Mutating a nanobody against a Gemmobacter ATP-binding protein

The target is an ATP-binding protein from Gemmobacter, possibly just one domain of it. The site is a mostly helical surface that mixes leucines with acidic side chains.

Target sequence: MVFERSHFRADPVSVRAALQRFEQGSVLGPLGADHRDCVLLVLAEVLNNVAEHAYAGDAGPVAVALRLRGRSIEARVVDRGGVAPALGIGRACDPLALPEGGFGTGLIRTLASGICQESRMGCNILQFRMDVDNVA

Starting nanobody: QVQLVESGGGLVQAGGSLRLSCAASGSISSKSAFGWYRQAPGKQRELVAAIFGRRGTFYADSVKGRFTISRDNAKNTVYLQMNSLKPGDTAVYYCNLGLLRVYTLESYWGQGTQVTVSS

Predicted structure:
């Protein structure tokens, strides 16, 4: 039911501003603090990977959409970089194709489900879900 | 500026138990997640368990029901209680800390501790 969308440049200042806006926004704001913080950690990991890798160190556009559906946060992250994010997810929605990773892929793989990454029409698209508990 | 020190590894017989500890030096925020990863020779590193916030936990299917992650915030320490150990649990275990400080992600790794499970 609740949606939030943001479009910004993939640079550290813009990423921090976007995370702050999402924390206080309509999707994450109502969550219990632990789950909101968990989603913010995963988003930070995803967006830092885009900022570091998708544009070879240059800032480029990124769009984030968040949706609360039942007991899940659904997320979609789209960039137009020439390099897929270092999430280690193949171009198909196949979690078994995930390569070895450090912190940058561990949180997503651990805390998110339905992870799907593809590249088409000049865009890299990452989708995932995170289950949330009732508000404490 | 945060250092992680793992301890508690060693040699144990199959069916035995070990408790790993990871102590963080320095100040950490409550917006943080600890993870335990393991890597066996010739294998990719895998996440074993994670704890986030005060009570959120995750376990890999291969260890669910046998391993328990816990956190002592007063000591900045995370624990992995490993019960019913199997030879397949043999690996170097690494502690990881991810924390969000004023919307900036920081990530730290320990040097690892060896766990060897004999048959």
């Amino acid at each position: 039911m609740v949606f939030e969308r943001s479009h910004f440049r993939a640079d550290p200042v813009s990423v921090r501003a976007a995370l702050q806006r999402f924390e206080q926004g309509s999707v994450l704001g109502p969550l219990g603090a632990d789950h909101r913080d968990c989603v913010l950690l995963v988003l930070a990991e995803v967006l830092n990977n885009v900022a570091e890798h998708a544009y070879a160190g240059d800032a480029g556009p990124v769009a984030v959409a968040l949706r609360l559906r039942g007991r899940s946060i659904e997320a979609r992250v789209v960039d137009r970089g020439g390099v897929a994010p270092a999430l280690g997810i193949g171009r198909a929605c196949d979690p078994l194709a995930l390569p070895e990773g450090g912190f940058g892929t561990g949180l997503i793989r651990t805390l998110a489900s339905g992870i799907c990454q593809e590249s088409r029409m000049g865009c890299n698209i990452l989708q995932f879900r995170m289950d949330v508990d009732n508000v404490a | 500026q945060v250092q992680l020190v793992e301890s508690g590894g060693g040699l144990v017989q199959a069916g035995g138990s070990l408790r790993l500890s990871c102590a963080a030096s320095g100040s950490i925020s409550s917006k943080s997640a600890f993870g335990w990863y393991r890597q066996a020779p010739g294998k990719q590193r895998e996440l074993v368990a994670a704890i986030f916030g005060r009570r959120g936990t995750f376990y890999a299917d291969s260890v669910k029901g046998r391993f328990t992650i816990s956190r002592d915030n007063a000591k900045n320490t995370v624990y992995l209680q490993m019960n019913s150990l199997k030879p397949g649990d043999t690996a170097v275990y690494y502690c990881n800390l991810g924390l969000l400080r004023v919307y900036t992600l920081e990530s730290y790794w320990g040097q690892g501790t060896q766990v060897t499970v004999s048959s």

Numbering runs sequentially along each chain and follows no antibody scheme. All structures and reported effects on binding are computational predictions, not experimental measurements.

In the starting model, the binder's K31 in CDR1 pairs with target E23 and D37, while F52 in CDR2 rests on target C38 and L111. CDR3 reaches from target R16 across to L40, E45 and F103, and the framework adds contacts with target E100, G102 and T110. Each candidate is made from the baseline, meaning the best design so far, and compared with it.

1. A33T/N96D changes a CDR1 alanine that grazes target L41 and L107, and a CDR3 asparagine that lies against target F103. The candidate scores below the baseline. The binder shifts, leaving its T33 just brushing target D37 and its D96 without a steady partner. Some contacts form elsewhere, but binder K31 loses its salt bridge to target D37, which may contribute. Neither mutation can be blamed alone.

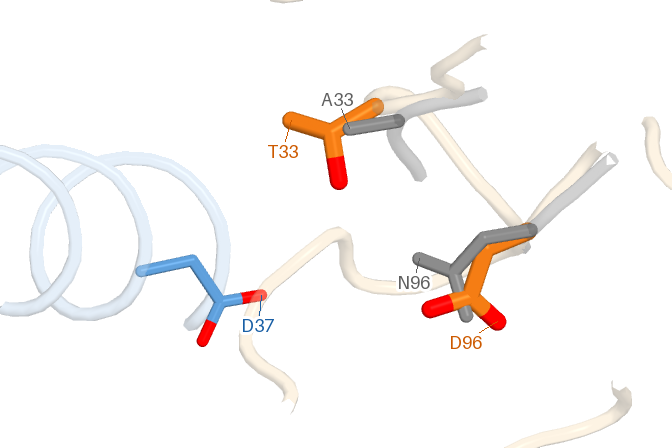
A33T/N96D near target D37, with the old binder laid onto the new pose, old side chains in gray, new ones in orange and target residues in blue. Dashes in these pictures mark polar contacts in a single prediction; the text goes by what most predictions agree on, which may be fewer bonds.

2. Y103D replaces the CDR3 tyrosine that lies across target R16, L19, Q20 and E23 and hydrogen bonds to E23. This is computed to be strongly unfavorable. The model cannot place the binder reliably, so there are no new contacts to read. Aspartate probably covers too little of the helix while bringing negative charge near target E23.

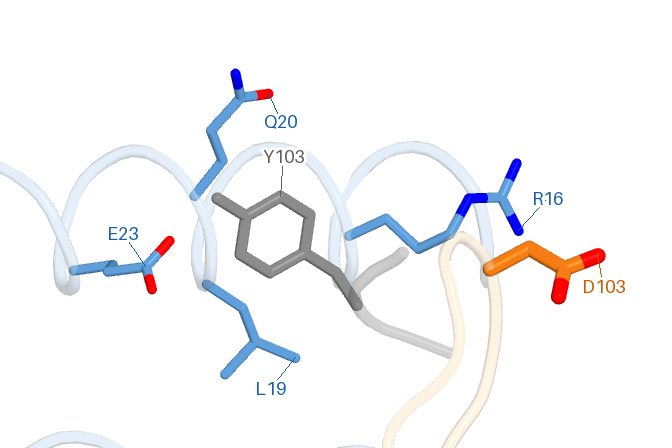
Y103D laid onto the earlier design's pose, with target R16, L19, Q20 and E23.

3. N96D/G98D alters two CDR3 positions, the asparagine against target F103 and a glycine in faint contact with target L41 and F103. It scores far below the baseline. No trustworthy pose emerges. A plausible cause is the cost of stripping water from two carboxylates beside a hydrophobic patch.

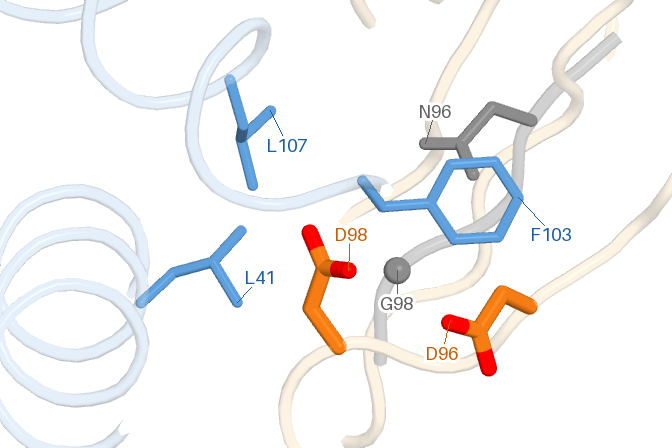
N96D/G98D with target L41, F103 and L107.

4. N96M swaps the same asparagine, the one touching target F103, for methionine. The score is essentially unchanged, and the starting design remains the baseline. In a shifted pose the methionine leans on target L107, apparently trading one contact for another of similar worth.

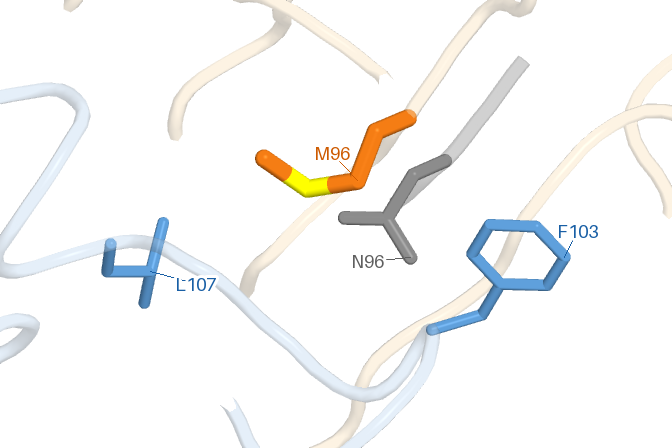
N96M with target F103 and L107.

5. A50S/L100S puts serine in place of a CDR2 alanine that skims target T110 and a CDR3 leucine that sits on target L40. The pair comes out level with the baseline and is not kept. The pose moves, and binder S50 hydrogen bonds to target T110 and the G106 backbone, while binder S100 hardly reaches target L41. Binder R55 gains a salt bridge to target D34 as binder K31 loses its bridge to target E23, so gains and losses may cancel.

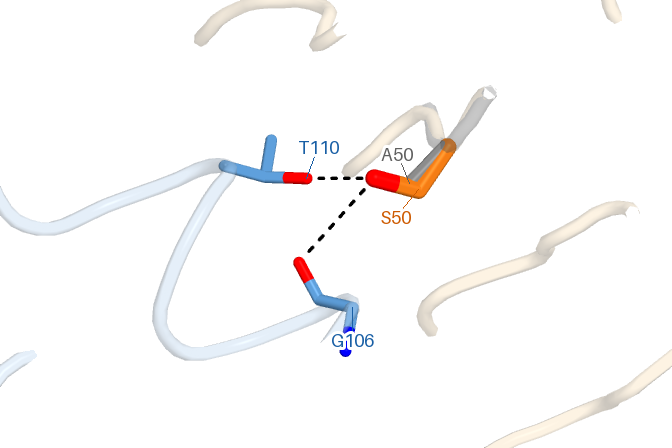
A50S with target G106 and T110, the old binder laid onto the new pose.

6. L100P/Y103H changes both the leucine on target L40 and the tyrosine spanning target R16 to E23. The result falls far below the baseline, with no dependable pose. Proline may distort CDR3, and histidine offers a smaller, more polar ring, but their effects cannot be separated.

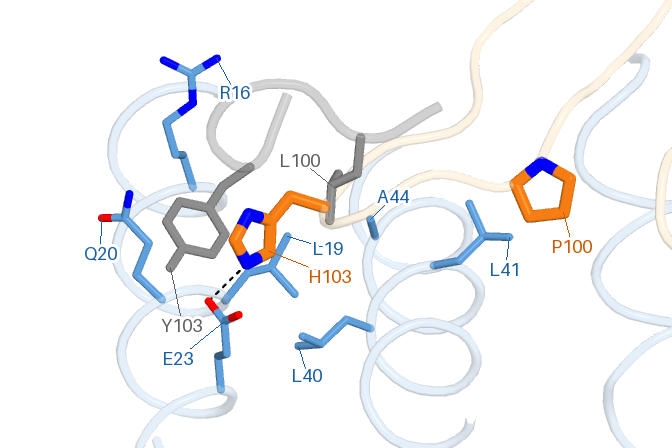
L100P/Y103H with target R16, L19, Q20, E23, L40, L41 and A44.

7. L99Q replaces a CDR3 leucine that only brushes target L41. It scores above the baseline and is carried forward. The glutamine makes the same marginal contact, so the contacts do not explain the gain.

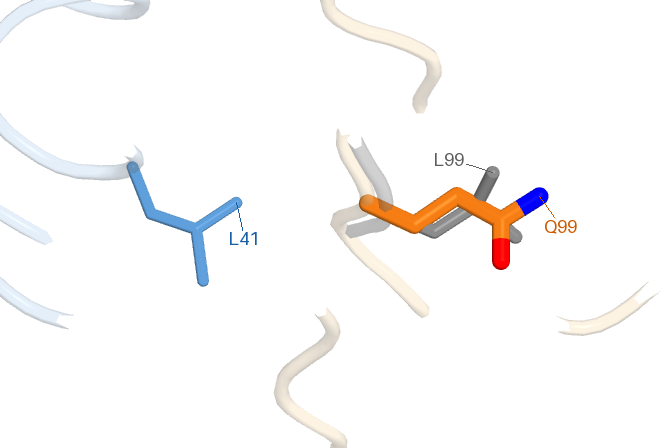
L99Q beside target L41.

8. A33L/G98R enlarges two small binder residues, an alanine lightly touching target L41 and L107 and a glycine now grazing target L41 and T105. The pair is computed to be favorable and joins L99Q in the baseline. With a shift in pose, the leucine nestles against target L107 and L111, while the arginine lies along target L107 and hydrogen bonds to the T105 backbone. Both seem to fill underused space, though their separate shares are unknown.

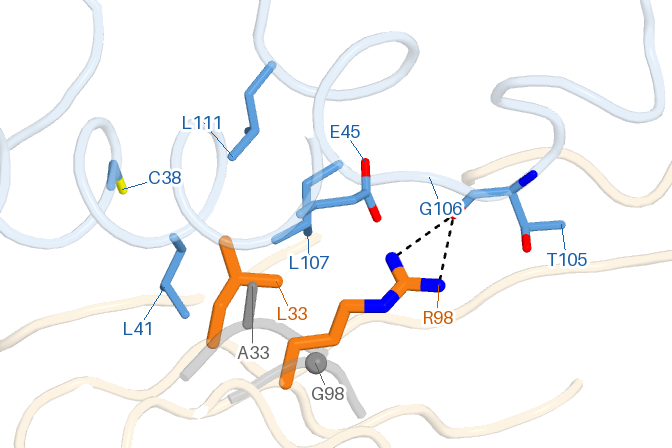
A33L/G98R with nearby target residues, including L41, T105, L107 and L111.

9. L105G removes the CDR3 side chain that rests on target A44 and E45. This candidate scores below the baseline. Glycine holds no lasting contact with the target, so lost packing is the likely cost, perhaps along with a floppier loop.

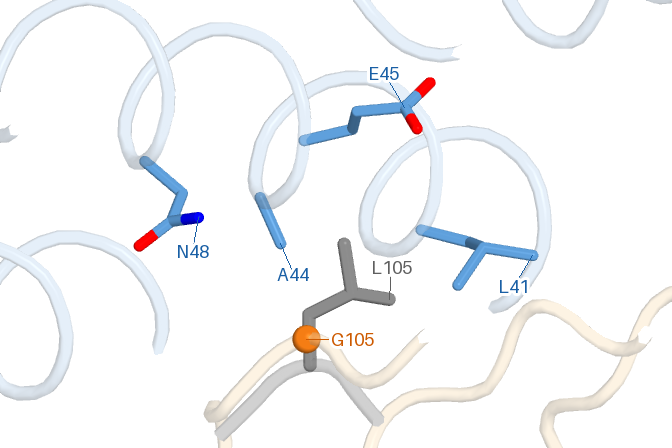
L105G with target L41, A44, E45 and N48.

10. L105R exchanges that same leucine on target A44 and E45 for a long, positively charged side chain. The calculation finds it strongly unfavorable. Arginine does form salt bridges with target E45 and E52 and touches N48, but the pose shifts and binder R54 loses its backbone hydrogen bond to target D34. The new charge pairs apparently fail to make up for the leucine's fit and the disturbed CDR2 contact.

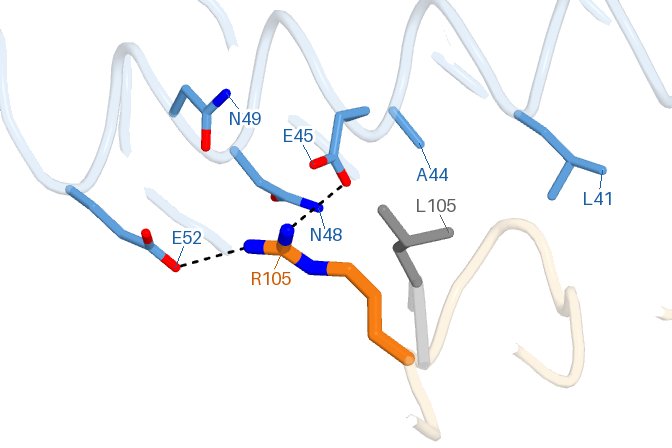
L105R with nearby target residues, including A44, E45, N48 and E52.

11. R55H/Y103R changes a CDR2 arginine that scarcely meets target D34, together with the tyrosine covering target R16, L19, Q20 and E23. It lands far below the baseline. Binder H55 and G56 gain backbone hydrogen bonds to target D34, but the new arginine keeps only target R16. Binder K31 also lets go of target D37, and binder L100 of target L40. Given Y103D, losing the ring is the likelier cause, although this pair does not isolate it.

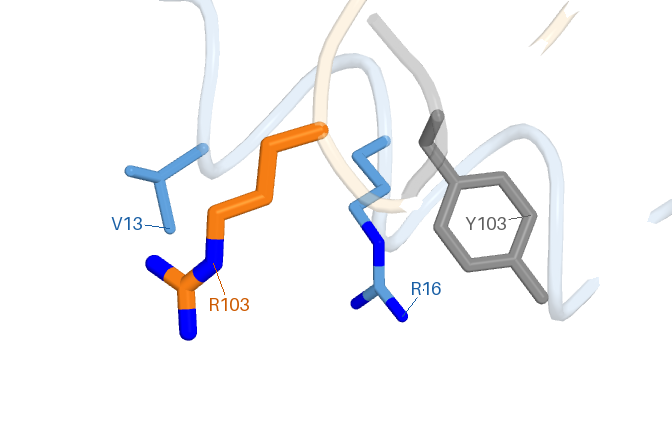
Y103R with target V13 and R16, the old binder laid onto the new pose.

12. L100N puts an amide of similar size in place of the leucine now seated on target L40 and L41. The mutation is computed to be highly unfavorable. Asparagine only skims target L40, L41 and A44, and the backbone bond from binder R54 to target D34 disappears. This patch seems to prefer a nonpolar partner. Serine is tolerated here in candidate 5, but in another pose and alongside A50S, which may compensate.

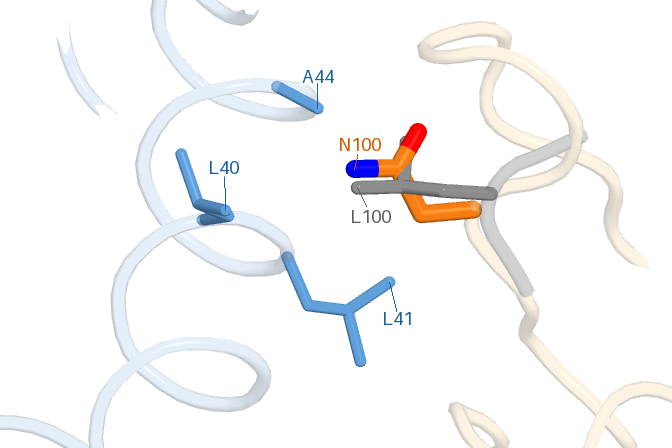
L100N with target L40, L41 and A44.

13. K31Y/Y103L replaces the lysine bridging target E23 and D37 and the tyrosine lying along target R16 to E23. The score drops far below the baseline. In a shifted pose, binder Y31 touches target D37 but cannot form salt bridges, and binder L103 reaches only target L19 and Q20. Lost charge pairing and reduced coverage could both contribute.

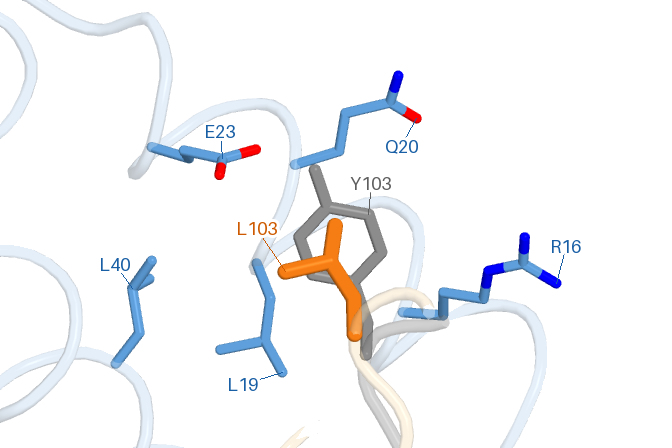
Y103L with target R16, L19, Q20, E23 and L40.

14. R55G removes the CDR2 side chain that is in slight contact with target D34. It scores above the baseline and is kept. The backbones of binder G55 and G56 now hydrogen bond to target D34, and binder T57 makes a backbone-to-backbone bond with target A136. Dropping the arginine probably lets the loop settle against the target. Similar D34 bonds appear with histidine in candidate 11, so they may not require glycine.

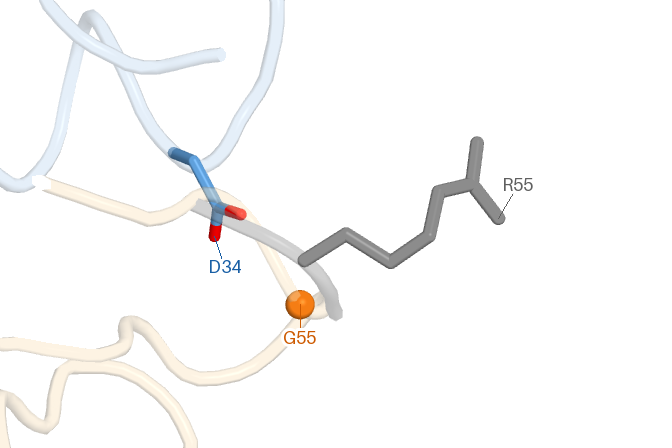
R55G beside target D34.

15. K31R keeps the positive charge of the lysine paired with target E23 and D37 but changes its shape. This is computed to be unfavorable. Both salt bridges survive and binder L33 gains contact with target L41, yet the arginine comes close to target R36, and binder G55 loses its bond to target D34. Repulsion between the two arginines and the missing bond are plausible reasons.

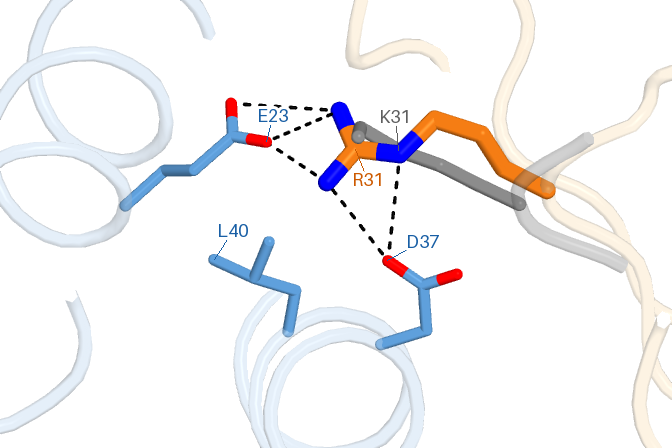
K31R with target E23, D37 and L40.

16. V102N changes a CDR3 valine that just grazes target R16. The score hardly moves, and the baseline stands. Asparagine is equally peripheral, which may explain the tolerance, although the salt bridge from binder K31 to target D37 is lost without evident cost.

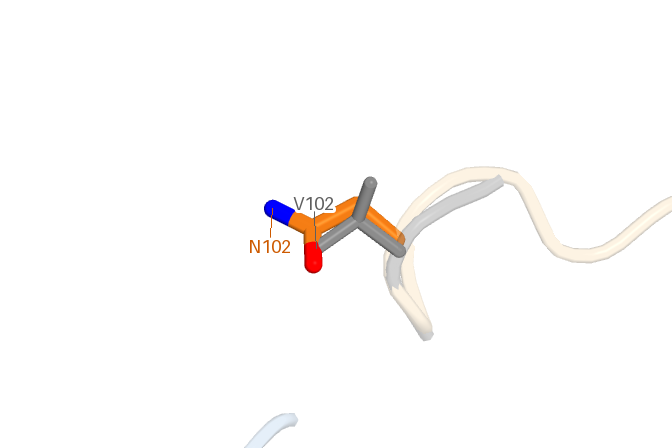
Close-up of V102N, with no target residue near enough to draw.

17. F58Y adds a hydroxyl to a CDR2 ring that now only brushes target T110 and N134. The candidate scores on a par with the baseline and is not adopted. Tyrosine rests against target L111, a contact that appears to add little overall.

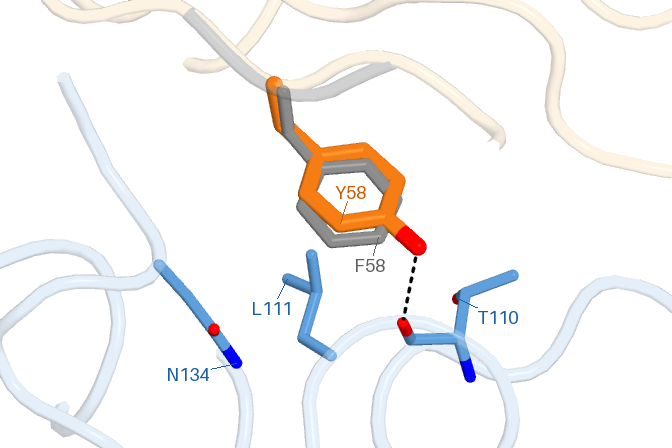
F58Y with target T110, L111 and N134.

18. Y103F takes the hydroxyl off the tyrosine that covers target R16, L19, Q20 and E23 and hydrogen bonds to E23. The change is computed to be neutral, so tyrosine stays. Phenylalanine contacts the same residues without the hydrogen bond, suggesting that the ring supplies most of this position's value.

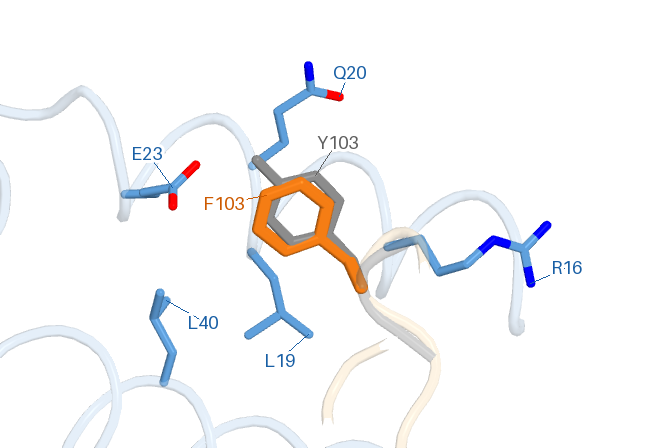
Y103F with target R16, L19, Q20, E23 and L40.

The best design is candidate 14, which carries A33L/R55G/G98R/L99Q. It scores far above the starting nanobody, and its interface is predicted with confidence.

Final sequence: QVQLVESGGGLVQAGGSLRLSCAASGSISSKSLFGWYRQAPGKQRELVAAIFGRGGTFYADSVKGRFTISRDNAKNTVYLQMNSLKPGDTAVYYCNLRQLRVYTLESYWGQGTQVTVSS

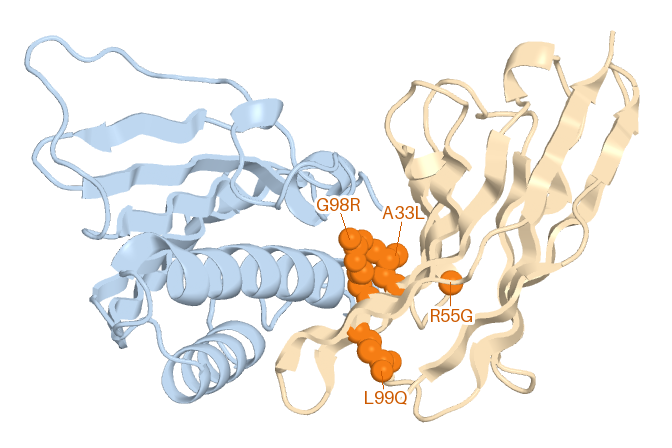
The whole final complex, with the target in pale blue, the binder in pale orange and side chains that differ from the start as orange spheres.

Against this target, the predictions favor a CDR3 that lays nonpolar side chains on the helices. That means tyrosine or phenylalanine at binder 103 across target R16, L19, Q20 and E23, leucine at binder 100 on target L40 and L41, and leucine at binder 105 on target A44 and E45. Binder L33 and R98, tested only together, are favored near target T105 and L107. Glutamine is preferred to leucine at binder 99, for no reason visible in the contacts.

The target's acidic residues call for different partners. Lysine suits binder 31 better than arginine, bridging target E23 and D37. Target D34 is best met by the backbone of binder 54 to 56, with glycine at 55, while binder F52 lies against target D34, C38 and V135.

The predictions argue against giving up the six-membered ring at binder 103, putting asparagine at 100, or using glycine or arginine at 105, even when that arginine adds salt bridges. Aspartates at binder 96 and 98 also look risky, though they appear only in double mutants. The binder tolerates N96M, V102N and F58Y, with no predicted gain in binding.